The target was the RSAM target protein of the CGCGG family from Natrinema, possibly a single domain of it.

Target sequence: MTEDVSGVEPVTRGEHDASWSANLEGPEHAMDRDLIVEQAKDAIVATTAGYHVNLVTHGDHGHPETYLWDELEAAFDGLRLEYVDQCGCGGHVTRAHVLEE

Starting minibinder sequence: LEEELKEAAREIVYLAVGPSPEGERELIRYMEIAESPEEFLNDIVNFIEEHAYNRPEAREKAFKRLEEMKEWIKERFEAYKKARAARKAAQ

The predicted pose of the binder on its target:
């Protein structure tokens, strides 16, 4: 019996002491909006205070403000969210600033 | 200018993971959204780390090539962003 209930690659394998970009618009993200929310939280956790992460979310789920931002603000206190643009690929870019205290 | 920077990104993708149109699109996307050359360079480092973490020879080749091109990328990225801003202002 081969069962892979969580065979999705992690959004990042390390901590980020600089501003960076997280790819949340792969095929697995197109199929699973909850995965986008989970991995966006993981990306923010991996981002050192004082920096930002650009969350590139799959366009099939529409504007991330409708499903993502409330979840992120509920999970983190020192966060400033900014909508950057919809890239040429159709994905939406949210810039999550991890604020210093 | 833009094509030179894209070609550098494609070379890094090839060294890290081999031929990958998806990897090329990913790095070119980061090139378009990064606010500074330092941010774009960090995106390239992260690409190598995330996609070649279990291929130590490929990882090392990609990082070595990136270090060789680092200052060139910074200069070209700054020029690219200025040219792009000028084109948007003219539209």

All structures and binding effects were predicted from modelled interfaces, and none was measured.

The first round combined Y30R and E50M, and predicted affinity fell relative to the starting design. Binder Tyr30 had rested against target Ser21, while Glu50 had met target Arg13 through packing, a salt bridge and a hydrogen bond to its backbone. The variant could not be placed reliably on the target, and the effects of the two changes could not be separated.

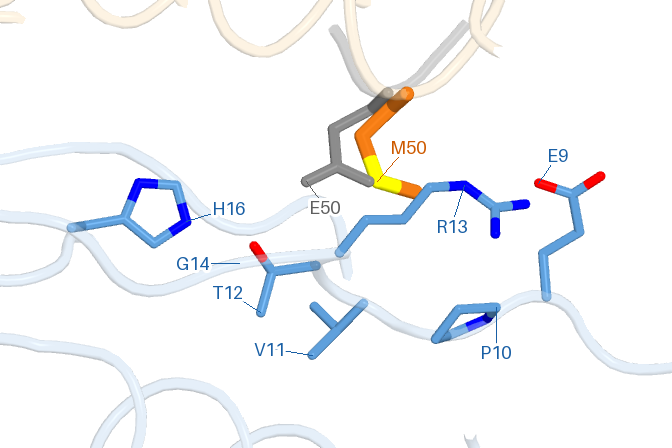
E50M near target Pro10, Thr12 and Arg13, with the old side chain gray, the new one orange and target residues blue. Throughout, dashed lines are the polar contacts of just the one model drawn; the description keeps to bonds found in a majority of the models.

The E35D variant of round 2 was expected to bind about as well as the starting design. In the loop between binder helices 2 and 3, the shorter aspartate kept the salt bridge to target Arg95 but no longer packed against it. Binder Glu39 also lost its packing on target Ser19. Neither loss seemed costly, and Glu35 stayed.

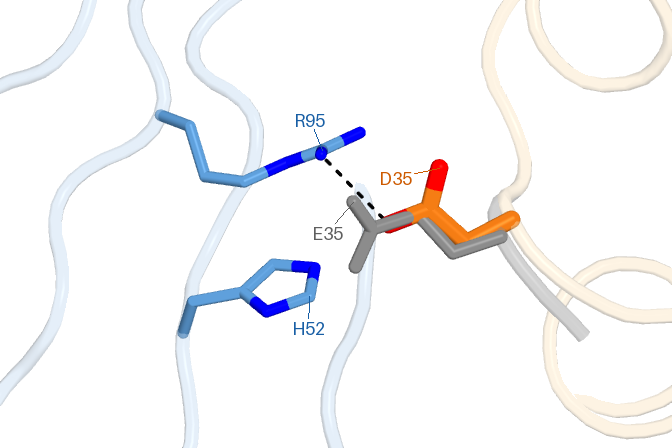
E35D beside target His52 and Arg95.

With I33L in round 3, computed binding came out weaker than for the starting design. Ile33, in binder helix 2, had packed against the target's strand residues Asn54 and Val93 and hydrogen-bonded through its backbone to Arg95. The leucine variant had no dependable binding pose. Since the two side chains differ mainly in branching, this site probably depended on shape as well as hydrophobicity.

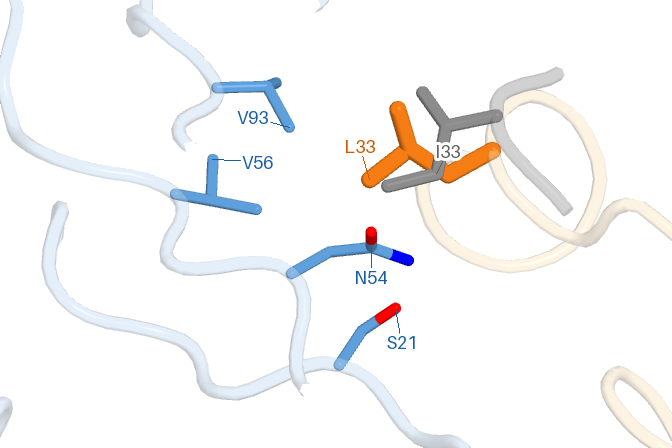
I33L among target Ser21, Asn54, Val56 and Val93.

For E35L in round 4, predicted affinity stayed level. Leucine gave up the salt bridge to target Arg95 and lay against both that residue and target His52. Nonpolar contact apparently could stand in for the charge pair, but the change was not adopted.

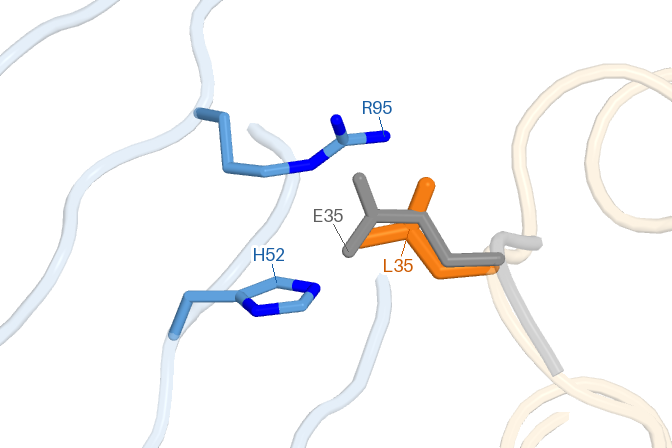
E35L beside target His52 and Arg95.

The E50Y variant of round 5 was predicted to bind more tightly than the starting design. Tyrosine, in binder helix 3, surrendered the salt bridge to target Arg13 but packed along Pro10, Thr12 and Arg13. It hydrogen-bonded to the backbone of target Pro10 and shared a backbone hydrogen bond with Arg13. A broad ring with a polar tip seemed to suit this loop better than a negative charge, and the variant became the best design so far.

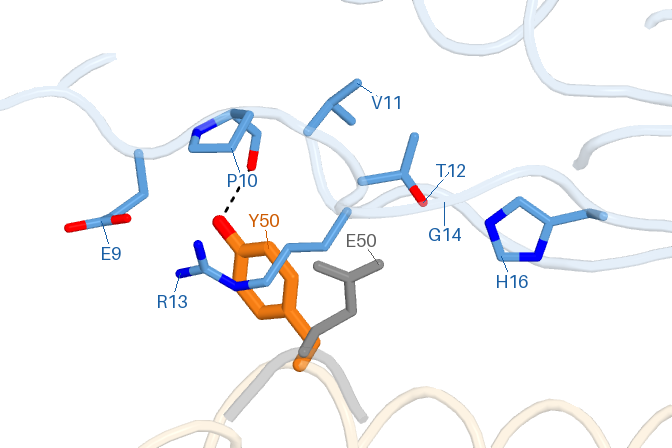
E50Y along the target loop containing Pro10, Thr12 and Arg13.

With E32K in round 6, modelled binding was about equal to that of the best design so far. Binder Glu32, in helix 2, had only grazed target Cys87 and Gly88, and lysine made no lasting contact, which may explain why charge reversal was tolerated at this stage. Binder Tyr50 also stopped packing on target Pro10. Glu32 was retained.

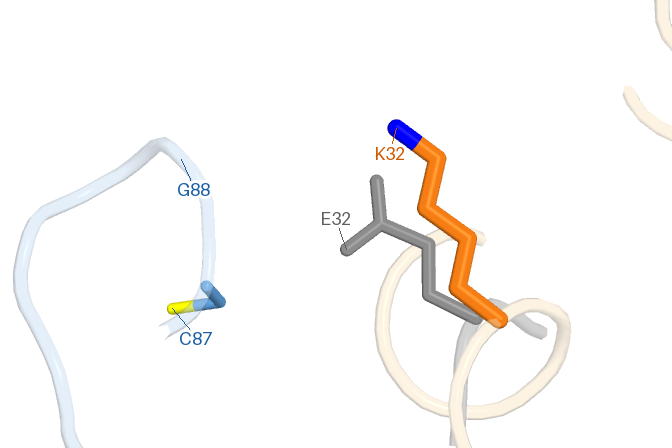
E32K near target Cys87 and Gly88.

Round 7 paired R29H with N42F, and predicted affinity dropped. Arg29, in binder helix 2, had lain across target Glu25, Val56, Cys87 and Cys89 and formed a salt bridge with Glu25, whereas histidine touched only Cys89. In helix 3, Phe42 exchanged asparagine's hydrogen bond to the backbone of target Ser19 for packing on His16, Ala18 and Trp20. Either change could have been responsible, and both were discarded.

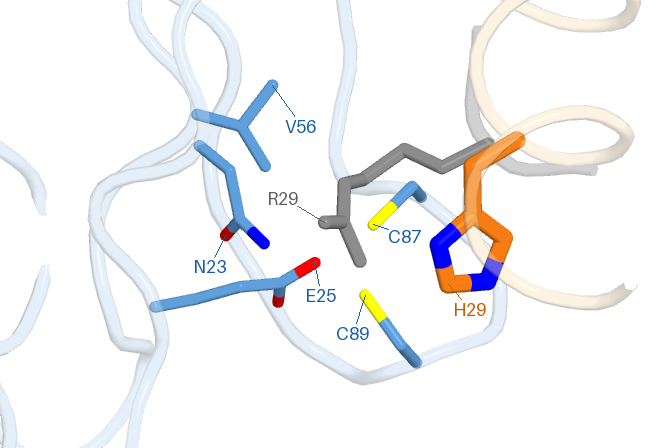
R29H among target Glu25, Val56, Cys87 and Cys89.

The variant carrying E60A and F63L in round 8 was expected to match the best design so far. Both positions, in binder helix 4, lacked stable target contacts before and after. Binder Tyr50 lost its packing on target Thr12 and its backbone hydrogen bond to Arg13 without evident penalty. Neither change was kept.

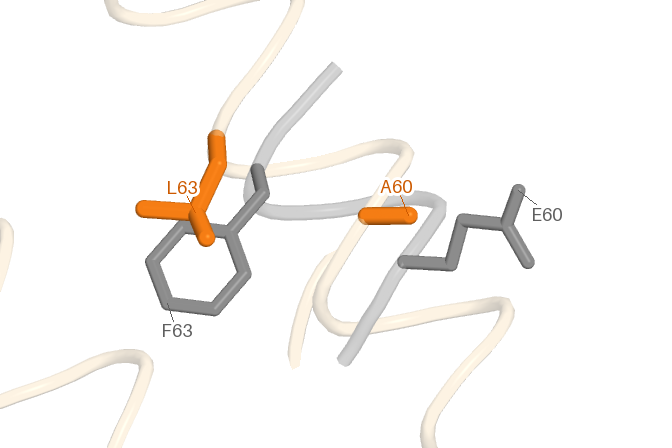
E60A and F63L, with no target residue close enough to be drawn.

With R65K in round 9, computed binding was essentially unchanged. This helix 4 substitution preserved the positive charge, and neither side chain engaged the target steadily. Binder Tyr50 again slipped off target Pro10, and Arg65 stayed.

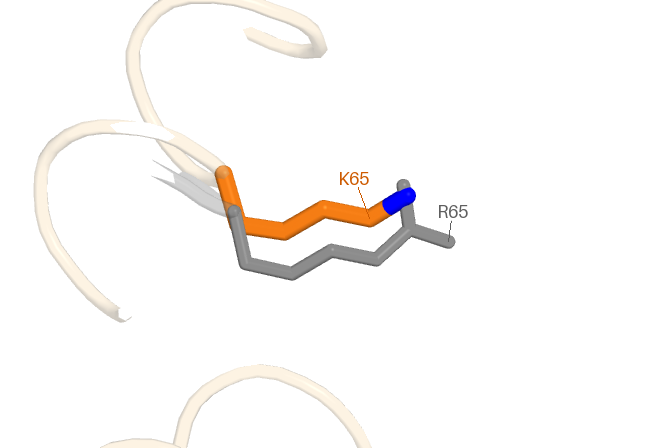
R65K, with no target residue near enough to appear.

For R29A in round 10, predicted affinity rose above that of the best design so far. Alanine gave up the salt bridge to target Glu25 and the packing on Glu25, Val56 and Cys89, touching only Cys87. Binder Glu32 gained a hydrogen bond to the backbone of target Gly88, while Tyr50 lost its packing on target Pro10. Removing a long, flexible side chain may have let helix 2 settle against the target's Cys87–Cys89 loop. R29A was carried forward with E50Y.

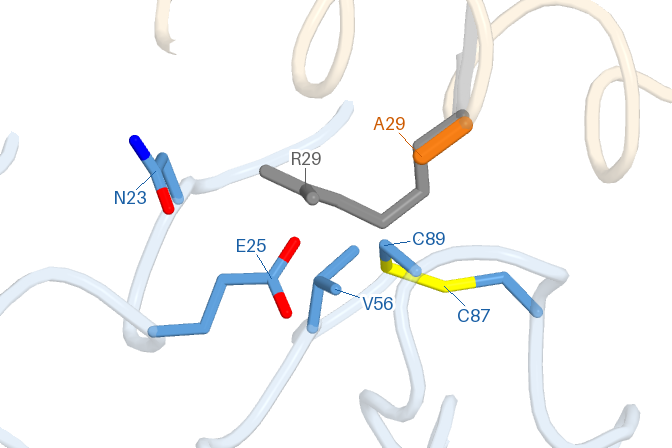
R29A among target Glu25, Val56, Cys87 and Cys89.

The E32Y variant of round 11 was predicted to bind less tightly than the best design so far. Tyrosine lost the new hydrogen bond to target Gly88 and found no stable replacement. Salt bridges from binder Arg84 and Lys88 to target Asp85 also disappeared. Unlike in round 6, Glu32 now had a hydrogen bond to lose, which may explain the cost, and it was retained.

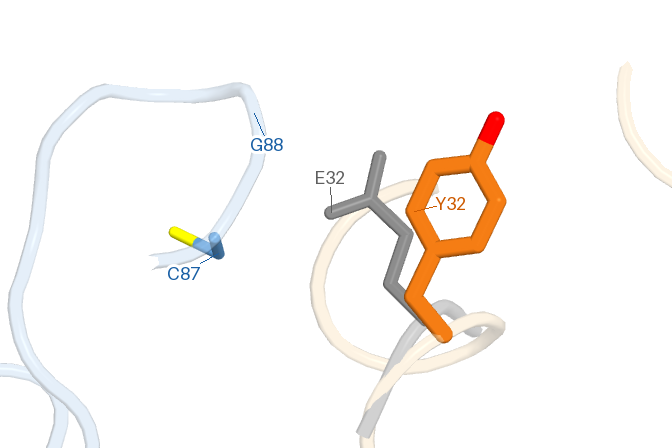
E32Y near target Cys87 and Gly88.

With E26D in round 12, modelled binding came out weaker. Glu26, in binder helix 2, had both packed against and hydrogen-bonded to target Asn23. Aspartate preserved the hydrogen bond but lost the packing and placed its negative charge near target Glu25. Repulsion and reduced contact probably both contributed, and the change was dropped.

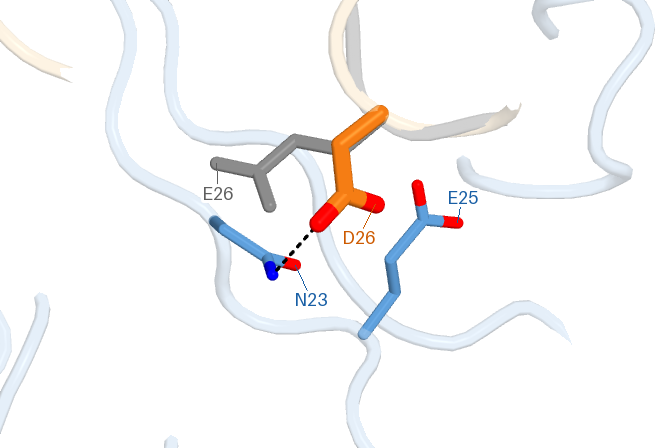
E26D beside target Asn23 and Glu25.

For N42S in round 13, predicted affinity declined. Serine, like the binder's asparagine, hydrogen-bonded to the backbone of target Ser19, so the contacts did not explain the difference. Asn42 remained.

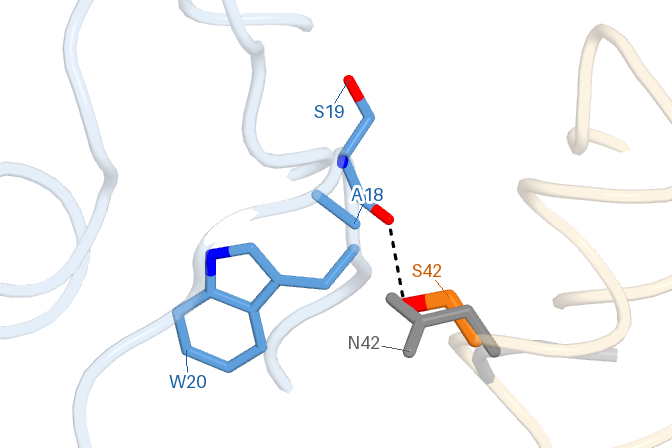
N42S beside target Ala18, Ser19 and Trp20.

The E39D variant of round 14 was expected to bind as well as the best design so far. Glu39, in binder helix 3, had hydrogen-bonded to target His52 and Asn54 and packed on Ser19, whereas the shorter aspartate held none of these contacts. They apparently added little net benefit, perhaps because water can satisfy the same polar groups. The change was not adopted.

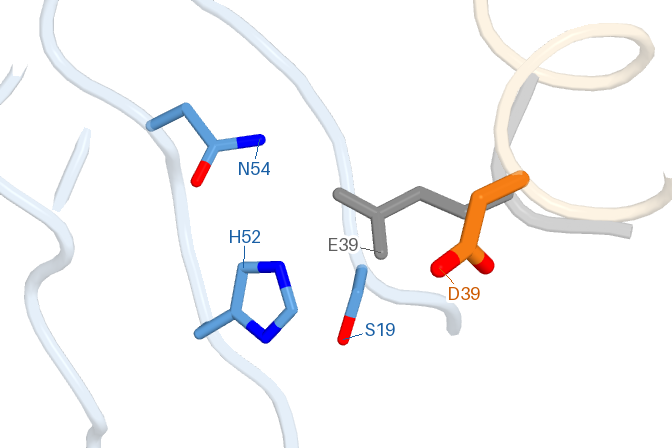
E39D near target Ser19, His52 and Asn54.

With R84E in round 15, computed binding came out about equal. Reversing this charge in binder helix 4 removed its salt bridge to target Asp85, and that of binder Lys88 went too. These pairs therefore seemed dispensable, which pointed further to the Gly88 hydrogen bond as the costly loss in round 11. Arg84 stayed.

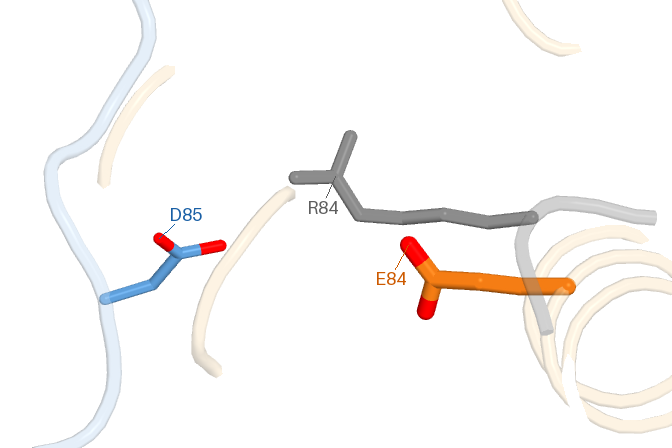
R84E near target Asp85.

Round 16 combined A9L with E35L, and predicted affinity increased over the best design so far. Position 9, in binder helix 1, made no steady target contact with either side chain. Leu35 packed on target Arg95 without the former salt bridge. E35L alone had been neutral in round 4, so Leu9 may have helped indirectly through the binder's fold, but the intervening changes prevented crediting either one. Both were carried forward.

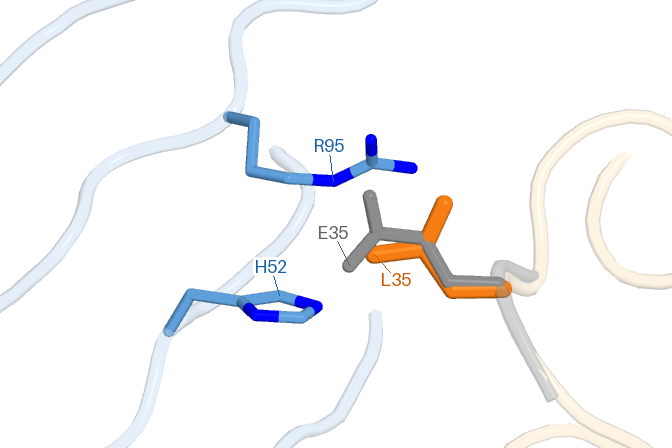
E35L beside target His52 and Arg95.

The N42T variant of round 17 was predicted to bind less tightly than the best design so far. Threonine lost the hydrogen bond to the backbone of target Ser19 and only brushed Ala18 and Ser19, although binder Glu39 gained packing on Ser19. Because serine had kept that bond and also fared worse, asparagine's particular reach and amide geometry probably mattered. The change was set aside.

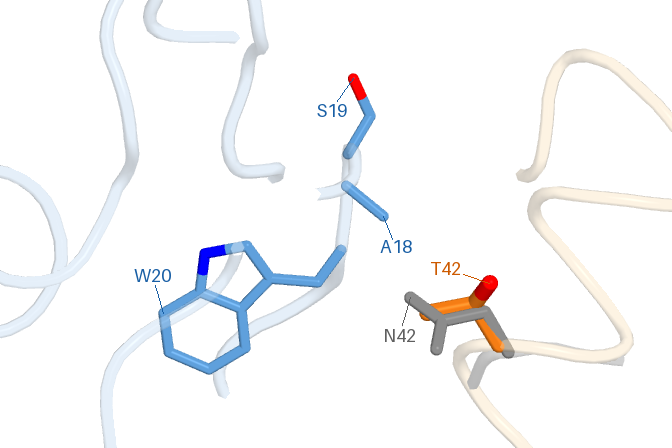
N42T beside target Ala18, Ser19 and Trp20.

The best design overall came from round 16 and carried A9L, R29A, E35L and E50Y. It was predicted to bind far better than the starting design, with a confidently modelled interface.

Final sequence: LEEELKEALREIVYLAVGPSPEGERELIAYMEIALSPEEFLNDIVNFIEYHAYNRPEAREKAFKRLEEMKEWIKERFEAYKKARAARKAAQ

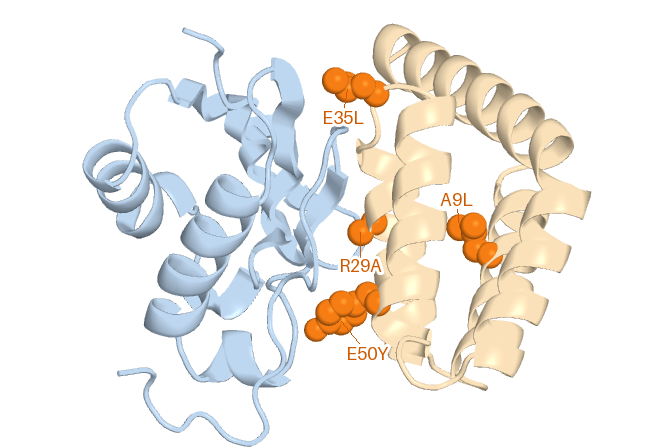
The final complex, with the target pale blue, the binder pale orange and side chains that differ from the start as orange spheres.

The predictions favored an interface carried by binder helices 2 and 3, built on close fit and hydrogen bonds to the target's backbone. They preferred tyrosine at binder position 50 along the target's Pro10–Arg13 loop, isoleucine at 33 against Asn54 and Val93, and asparagine at 42 beside Ser19. A small alanine suited position 29 against target Cys87, together with glutamate at 32 reaching Gly88, and position 26 favored the longer glutamate against Asn23. Binder Tyr30 and Asp43 at target Ser21, and Tyr53 at Arg13, persisted but were never tested individually.

Position 35 accepted an acid or leucine beside target Arg95, and salt bridges to target Arg13, Glu25, Asp85 and Arg95 all appeared expendable. The predictions argued against leucine at binder position 33, tyrosine at 32, serine or threonine at 42, and an aspartate at 26 that brought like charge close to target Glu25.